# Side-chain substitutions in a minibinder against a bacterial DUF411 domain-containing protein

The surface that the binder covers on this bacterial DUF411 domain-containing protein comprises a short helix, the edge of a strand and several loops rich in glycine, proline and methionine. The binder is a helical protein of 84 residues that meets this surface mainly through helices 1, 3 and 4.

Target sequence: MLVALHASSACQCCHLWARRMEEAGFRIETTFAQDIGAVKREFGVPTALQSCHTALVEGYVVEGHVPASALVRLLTERPSVKGLAVPGMPGGSPGMESAPAEPFDVIAFTTEGATHVFA

Starting binder: GISANEWFELMNAYYDAFAKGKLEEFLKKSKLSEKEIKRLIELNKISYEGMRKMEKEGEYSEEEDDRLYDISLELMKLIVKALQ

Co-folded model of the target and the binder:
Amino acid sequence: MLVALHASSACQCCHLWARRMEEAGFRIETTFAQDIGAVKREFGVPTALQSCHTALVEGYVVEGHVPASALVRLLTERPSVKGLAVPGMPGGSPGMESAPAEPFDVIAFTTEGATHVFA
Amino acid sequence: GISANEWFELMNAYYDAFAKGKLEEFLKKSKLSEKEIKRLIELNKISYEGMRKMEKEGEYSEEEDDRLYDISLELMKLIVKALQ
Repeated sequence: MLVALHASSACQCCHLWARRMEEAGFRIETTFAQDIGAVKREFGVPTALQSCHTALVEGYVVEGHVPASALVRLLTERPSVKGLAVPGMPGGSPGMESAPAEPFDVIAFTTEGATHVFA
Repeated sequence: GISANEWFELMNAYYDAFAKGKLEEFLKKSKLSEKEIKRLIELNKISYEGMRKMEKEGEYSEEEDDRLYDISLELMKLIVKALQ
């Protein structure tokens, strides 16, 4: 399953996140964006949910350090949402393992901006 | 602890300093030792150049990807230490 990852060229946590997805069986193709903010606006990522990188997977937007298990569930259930996000960069999330672990939610969002906790 | 939003802001500050050619100046304000600063800057350069090379050439092996991953992992540990 192809994950189209958009990131700035300096983003180390994005590279680490991509490796976690590869370990789970995803194939990553990365595009380095000069203006990652423009990418997020184009794909409709709500400002409050933004993180360092943005991915597209089979029509879904996947924002930030989303765990592979949540991505697998998304692609299995195929809910009627725009995508998933992990806002910011929670310590302990995939790609942020070097930071002390903190609980975090995976948030589903719609094109209209409605949100709910997915995982 | 440092919240998810605070980590995002701190990481953005790090990347901005790198983009402006001011990374060493930025890191001197941190708790990193002089040796750790030199190591971080070295790893950052290797990682950045490696990722740019792979993007331009469209080629990489499993060994090259594994090496860049190991570099990124050590680099991220130093970045996190610097930002705490």

All structures, and all gains, losses and ties described here, are computed rather than measured. Substitutions are always in the binder. Each variant is built on and compared with the baseline, the best design up to that point.

## 1. Ala4Phe + Met11Asp + Val80Tyr

In helix 1, Ala4 lies against target Gly88, Met89 and Pro90, with a backbone hydrogen bond to Met89, a residue that Met11 also touches. Val80, in helix 4, covers target Ser98 and Ala99. The variant scores far below the baseline and is discarded.

The binder shifts: Phe4 moves to target Lys40, Gln50 and Ser51, Asp11 hydrogen-bonds to target Ser8, and Tyr80 meets target Ala99 and Pro100. Added bulk or a charge beside a nonpolar loop could each be responsible.

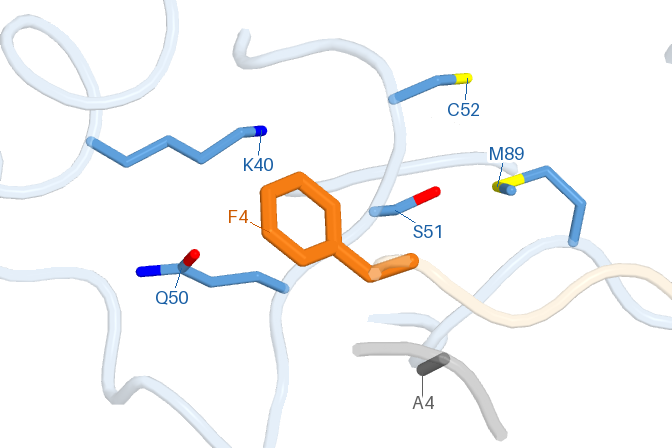
Ala4Phe near target Gln50, Ser51 and Met89, with the old binder overlaid on the new pose; old side chains are gray, new ones orange and target residues blue. Throughout, dashed lines are the polar contacts of just the one model drawn; the text goes by what most predictions agree on, which may be fewer bonds.

## 2. Tyr48Asn + Glu55Tyr + Leu73Glu

Tyr48 and Glu55, in helix 3, rest on target Ser9 and Phe32 respectively, while Leu73 grazes target Leu16. Predicted binding is essentially unchanged, and the baseline stays.

Asn48 makes only glancing contact, but Tyr55 spans target Thr30 and Phe32, and Glu73 forms a salt bridge with target Arg20. Gains and losses may cancel.

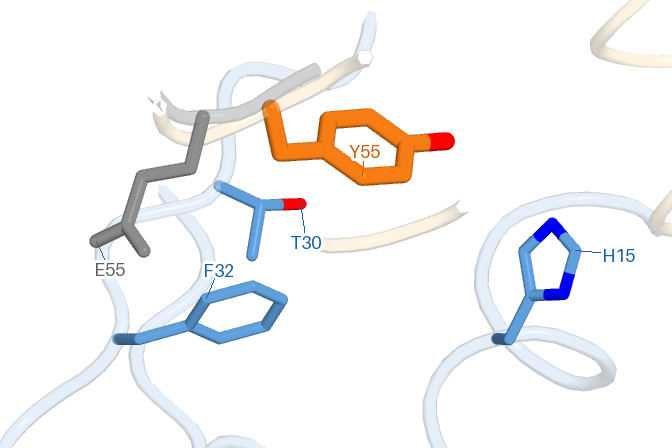
Glu55Tyr beside target His15, Thr30 and Phe32.

## 3. Phe8Gln + Phe18Val + Met76Phe

Phe8 sits among target Gln50, Ser51, Cys52, Gly88 and Met89. Phe18 touches target Ala10, and Met76 contacts target Cys13 and Leu16. This combination ties with the baseline and is not kept.

Gln8 gives up Gln50 and Cys52, and Val18 loses steady contact. Phe76 extends to target Gln12, Met96 and Ser98, perhaps compensating for the rings removed from helix 1.

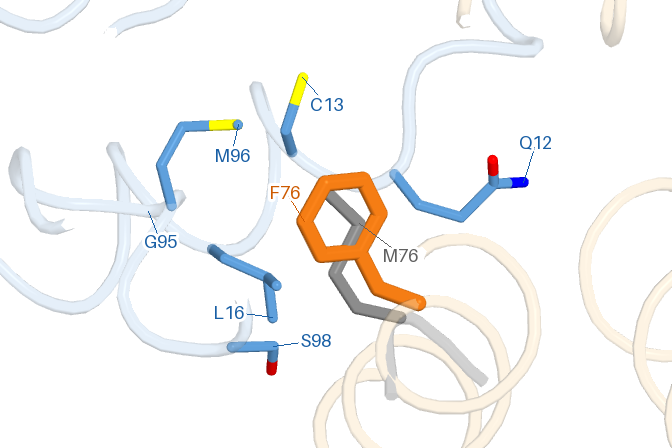
Met76Phe among target Cys13, Leu16, Met96 and Ser98.

## 4. Tyr15Trp + Met76Trp

Tyr15 lies on target Ala10 and Cys11 and hydrogen-bonds to the backbone of target Gln12. Met76 covers target Cys13 and Leu16. The modelled interface holds level, so neither substitution is adopted.

Trp15 adds target Cys13 and Cys52, while Trp76 reaches target Met89 and Met96 and hydrogen-bonds to the Gly95 backbone. There appears to be room for both rings, but their wider contact brings no net benefit.

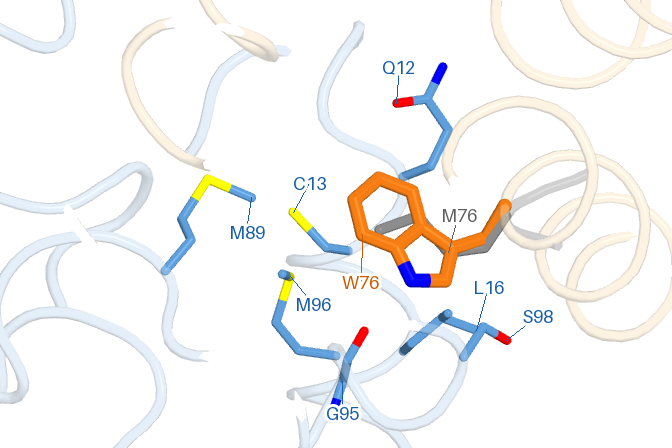
Met76Trp with target Cys13, Leu16, Met89, Gly95 and Met96.

## 5. Glu55Asp + Ile79Met

Glu55 leans on target Phe32, and Ile79 only brushes target Gln12. The prediction does not separate this variant from the baseline, which is retained.

Asp55 and Met79 reproduce those contacts, as might be expected of substitutions that preserve charge and nonpolar character respectively.

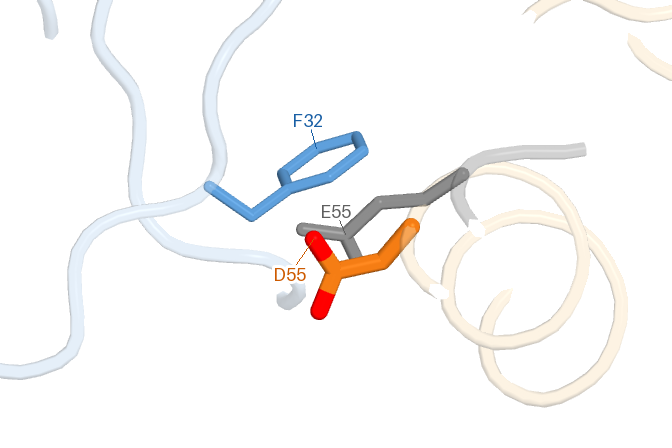
Glu55Asp next to target Phe32.

## 6. Tyr69Trp + Val80Gln

Tyr69, in helix 4, lies across target Leu16, Arg19 and Arg20 and hydrogen-bonds to Arg20. Val80 rests on target Ser98 and Ala99. The modelled interface deteriorates sharply, and the pair is dropped.

The binder cannot be placed with confidence, so no new contacts can be assigned. A larger ring at 69 or a polar group at 80 might disturb the seating of helix 4.

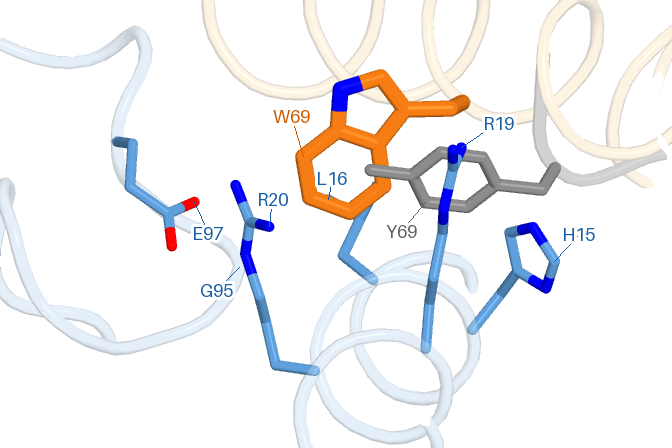
Tyr69Trp with target Leu16, Arg19 and Arg20.

## 7. Ile2Asn + Tyr15Met + Val80Ile

Ile2, in the N-terminal loop, skims target Glu102. Tyr15 contacts target Ala10, Cys11 and the Gln12 backbone, and Val80 contacts target Ser98 and Ala99. The variant is predicted to bind more tightly and becomes the baseline.

Asn2 remains peripheral, Met15 keeps the packing without the hydrogen bond, and Ile80 keeps the partners of valine. The backbone of binder Ala4 gains a hydrogen bond to target Glu102. Flexible methionine and slightly larger isoleucine may fit better, although no substitution can be credited individually.

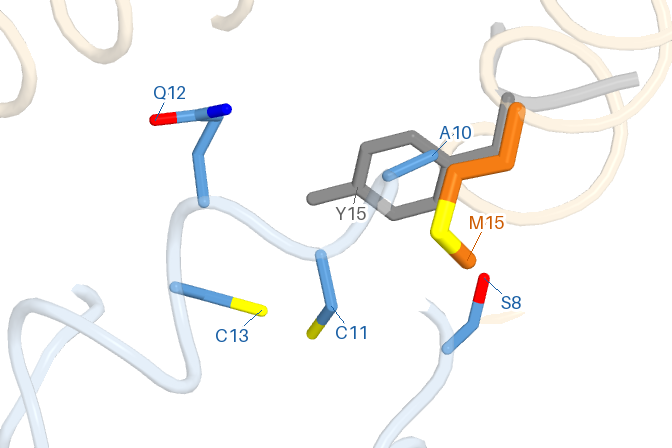
Tyr15Met beside target Ala10, Cys11 and Gln12.

## 8. Phe8Met + Met11Ser

Phe8 bridges the target loops at Gln50–Cys52 and Gly88–Met89, and Met11 also touches target Met89. The pair comes out behind in the prediction and is rejected.

Ser11 still reaches Met89, but Met8 misses Cys52. Thinner nonpolar coverage of these loops is a plausible cause, though Gln8 lost that cysteine in variant 3 without a net penalty.

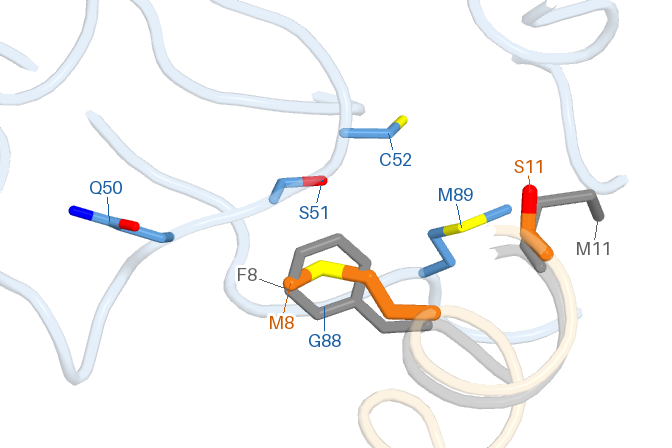
Phe8Met and Met11Ser facing target Gln50–Cys52, Gly88 and Met89.

## 9. Asn2Asp + Tyr69Phe + Leu73Met

Asn2 is in marginal contact with target Glu102. In this baseline Tyr69 packs against target Leu16 and Arg19, and Leu73 against Leu16. Together the substitutions are predicted to impair binding and are set aside.

Phe69 and Met73 keep the same partners, whereas Asp2 has no steady contact and binder Ala4 loses target Gly88. Repulsion between Asp2 and target Glu102 is possible, but the contacts do not settle the cause.

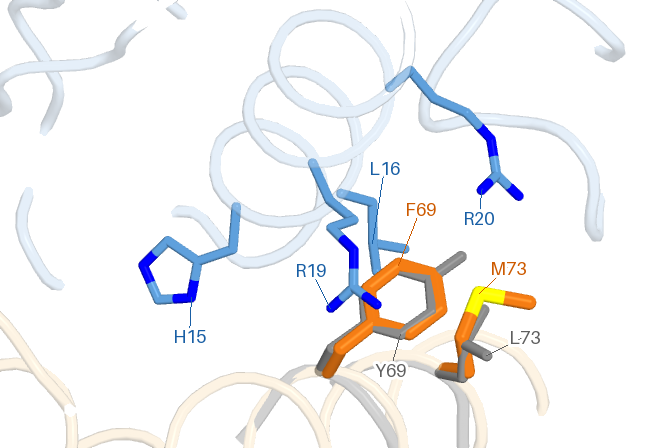
Tyr69Phe and Leu73Met near target Leu16, Arg19 and Arg20.

## 10. Asp65Gln + Ser72Met

In helix 4, Asp65 forms a salt bridge with target Arg19 but lies close to the like-charged target Glu22. Ser72 hydrogen-bonds to target Gln12 and His15 and touches Leu16. The variant scores level with the baseline and is not taken forward.

Gln65 removes both attraction and repulsion, and Met72 packs against the former partners of serine. Both exchanges may be roughly even.

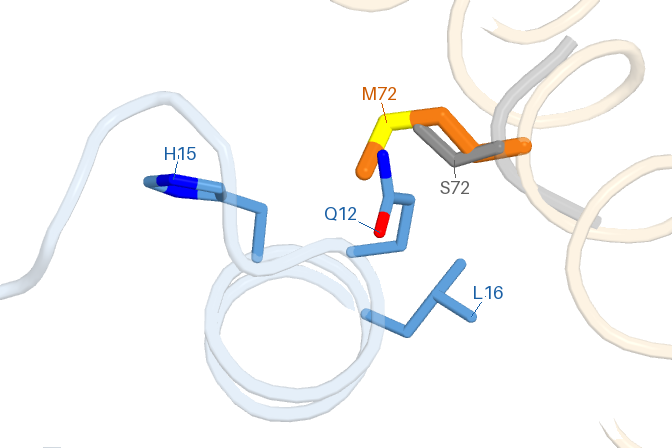
Ser72Met against target Gln12, His15 and Leu16.

## 11. Ala4Tyr + Phe8Tyr + Phe18Glu

Ala4 nestles against target Gly88 and Pro90, its backbone hydrogen-bonded to target Met89 and Glu102. Phe8 contacts target Gln50–Cys52, Gly88 and Met89, and Phe18 covers target Ala10. Binding is predicted to weaken, leaving the baseline in place.

Tyr4 loses the alanine's contacts and merely grazes target Ala48. Tyr8 hydrogen-bonds to the target Ser51 backbone but releases Gln50 and Cys52, and Glu18 hardly meets Ala10. As in variant 1, a ring at position 4 seems too large for the alanine's niche.

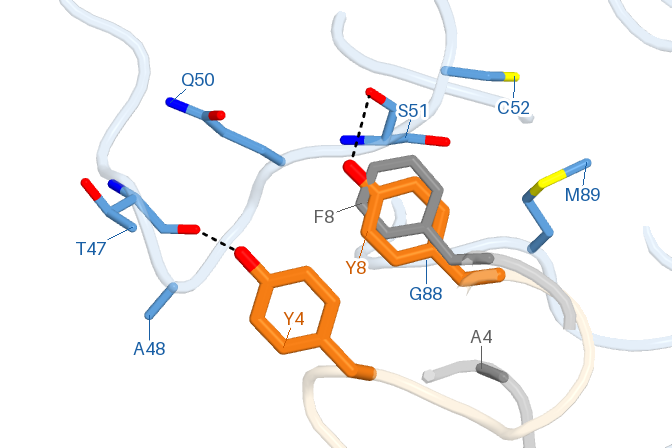
Phe8Tyr and Ala4Tyr near target Ala48, Ser51, Gly88 and Met89.

## 12. Glu55Leu + Leu73Gln + Leu75Gln

Glu55 now both packs against target Phe32 and hydrogen-bonds to its backbone. Leu73 touches target Leu16, and Leu75 touches target Gln12. This variant comes out far behind in the prediction and is discarded.

Leu55 cannot make the side-chain hydrogen bond, Gln73 withdraws from Leu16, and Gln75 still meets Gln12. These modest changes do not explain so large a drop; replacing leucines with polar residues may also unsettle helix 4.

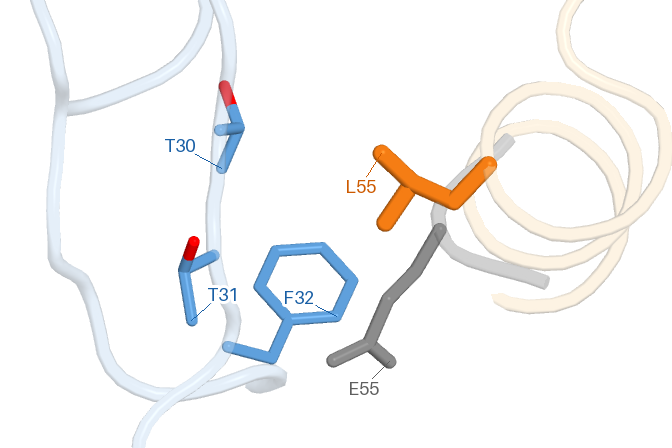
Glu55Leu beside target Thr30, Thr31 and Phe32.

## 13. Phe8Met + Glu55Ile

Phe8 occupies the junction of target Gln50–Cys52 and Gly88–Met89, while Glu55 engages the side chain and backbone of target Phe32. The result scores below the baseline, and the pair is dropped.

Met8 again misses Cys52. Ile55 adds target Thr30 but forfeits the hydrogen bond. The shared Phe8Met suggests a common cause with variant 8, although it is never tested alone.

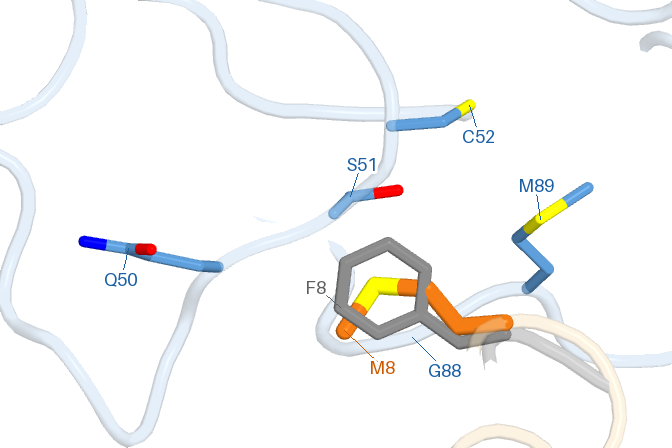
Phe8Met among target Gln50, Ser51, Cys52, Gly88 and Met89.

## 14. Met51Tyr + Met54Lys

In helix 3, Met51 lies against target His15 and Phe32, and Met54 lightly touches target Thr30. The modelled interface improves, and both substitutions enter the baseline.

Tyr51 keeps the same partners, plausibly fitting their rings better, while Lys54 has no steady contact and may suit an exposed position. Elsewhere, binder Asn44 and Met76 gain contact with target Gln12. Binder Asp65 leaves target Arg19 and Glu22, and Ser72 loses its hydrogen bond to target His15. The share of each substitution is unresolved.

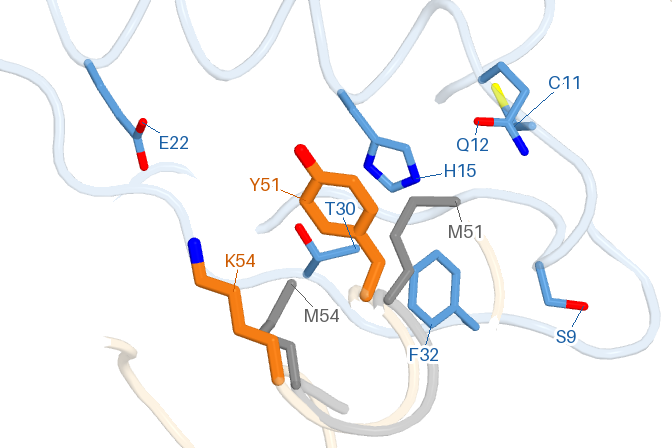
Met51Tyr and Met54Lys with target His15, Thr30 and Phe32.

## 15. Trp7Phe + Tyr69Phe

Trp7, in helix 1, spans target Met89, Met96 and Ala99. Tyr69 covers target Leu16 and Arg19 and here hydrogen-bonds to target Arg20. The variant is predicted to bind more weakly and is not retained.

Phe7 falls short of Ala99, Phe69 lacks the hydroxyl needed for the hydrogen bond, and binder Ala4 loses target Gly88. Trimming either aromatic side chain could account for the decline.

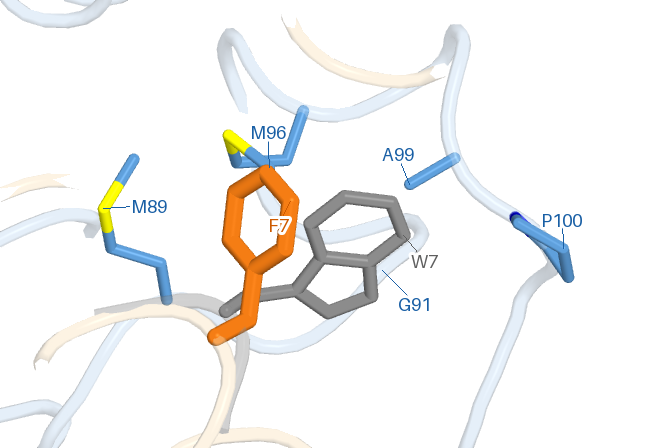
Trp7Phe near target Met89, Met96 and Ala99.

## 16. Glu55Gln + Glu59Asn

Glu55 packs and hydrogen-bonds at target Phe32, whereas Glu59, in a loop, has no lasting target contact. Predicted binding stays about the same, as does the baseline.

Gln55 keeps the packing without the hydrogen bond, Asn59 stays clear of the target, and binder Tyr51 loses target Phe32. The hydrogen bond therefore seems dispensable, and its loss is unlikely to explain variants 12 and 13 by itself.

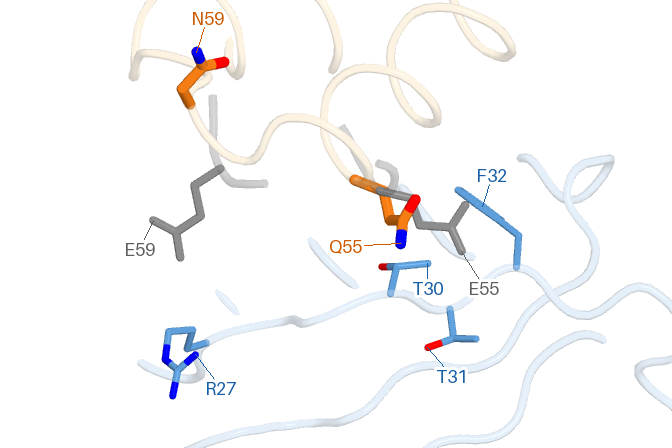
Glu55Gln and Glu59Asn near target Arg27, Thr30 and Phe32.

## 17. Ser72Ala + Met76Phe

Ser72 now only skims target Gln12, His15 and Leu16, while Met76 packs against target Gln12, Cys13 and Leu16. The modelled interface neither improves nor deteriorates appreciably, and the pair is not adopted.

Ala72 grazes Leu16, and Phe76 trades Gln12 for target Met96. This site again appears to accept a ring without rewarding it.

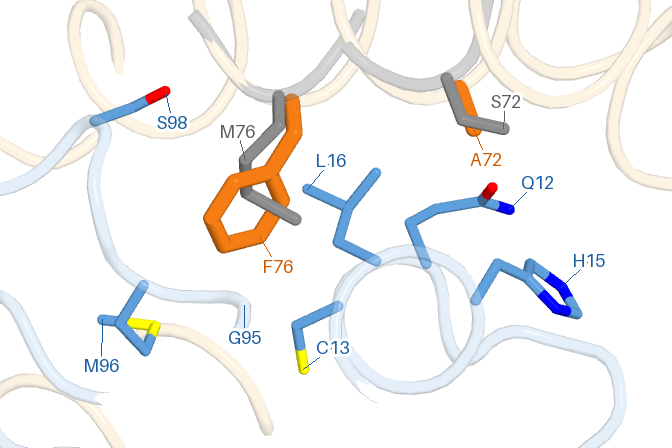
Met76Phe and Ser72Ala with target Gln12, Cys13, Leu16 and Met96.

## 18. Met11Ala + Glu59Gln

Met11 touches target Met89, and Glu59 lies outside the interface. The variant finishes even with the baseline in the prediction, so the baseline stands.

Ala11 still contacts Met89, and Gln59 remains unengaged. A long side chain at 11 seems unnecessary, which points to polarity or the accompanying substitutions as the problem in variants 1 and 8.

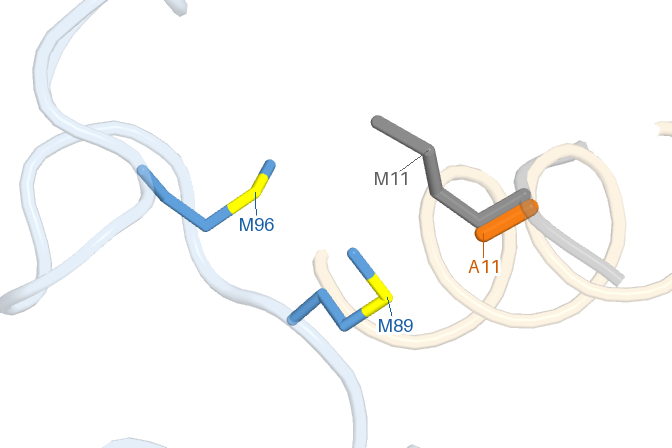
Met11Ala beside target Met89 and Met96.

## Resulting design

The best design is variant 14, which carries Ile2Asn + Tyr15Met + Met51Tyr + Met54Lys + Val80Ile. It scores far above the starting binder, and its interface is modelled with confidence.

Final binder: GNSANEWFELMNAYMDAFAKGKLEEFLKKSKLSEKEIKRLIELNKISYEGYRKKEKEGEYSEEEDDRLYDISLELMKLIIKALQ

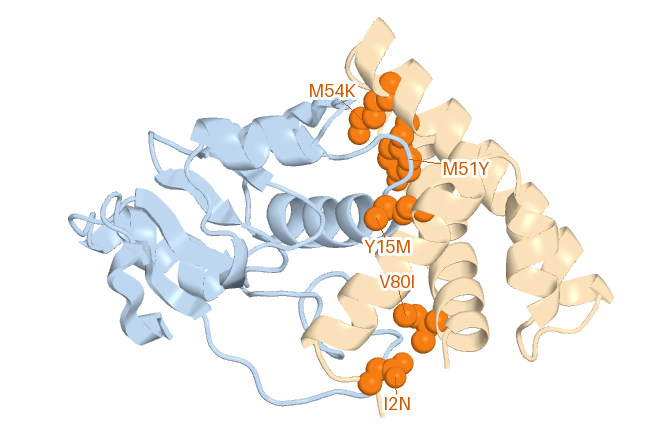
The final complex, with the target pale blue, the binder pale orange and side chains that differ from the start as orange spheres.

## What the predictions favor

Because substitutions come in groups, preferences at single positions are inferences. Around target Met89, the predictions favor a small residue at binder position 4, allowing close backbone hydrogen bonding, together with tryptophan at 7 and phenylalanine at 8. Position 11 accepts methionine or alanine. Methionine at 15 against target Ala10 and Cys11, and isoleucine at 80 against target Ser98 and Ala99, belong to a favored combination.

Along the target helix, the predictions favor tyrosine at binder position 51 between target His15 and Phe32, introduced alongside Lys54, and tyrosine at 69 across target Leu16, Arg19 and Arg20. Binder Asn44 and Ser47 hydrogen-bond to target Gln12, Asp66 pairs with target Arg19, and Leu75 and a sizeable nonpolar residue at 76 complete the packing. Binder positions 59, 65 and 72 appear permissive, and 55 tolerates acidic, amide or tyrosine side chains.

Changes to avoid, on the evidence of the combinations that fall behind, are rings at 4, a smaller ring at 7, methionine or tyrosine at 8, polar residues at 11, leucine or isoleucine at 55, replacement of Tyr69, and polar residues at 75 or 80. Additional contacts alone do not reliably improve predicted binding.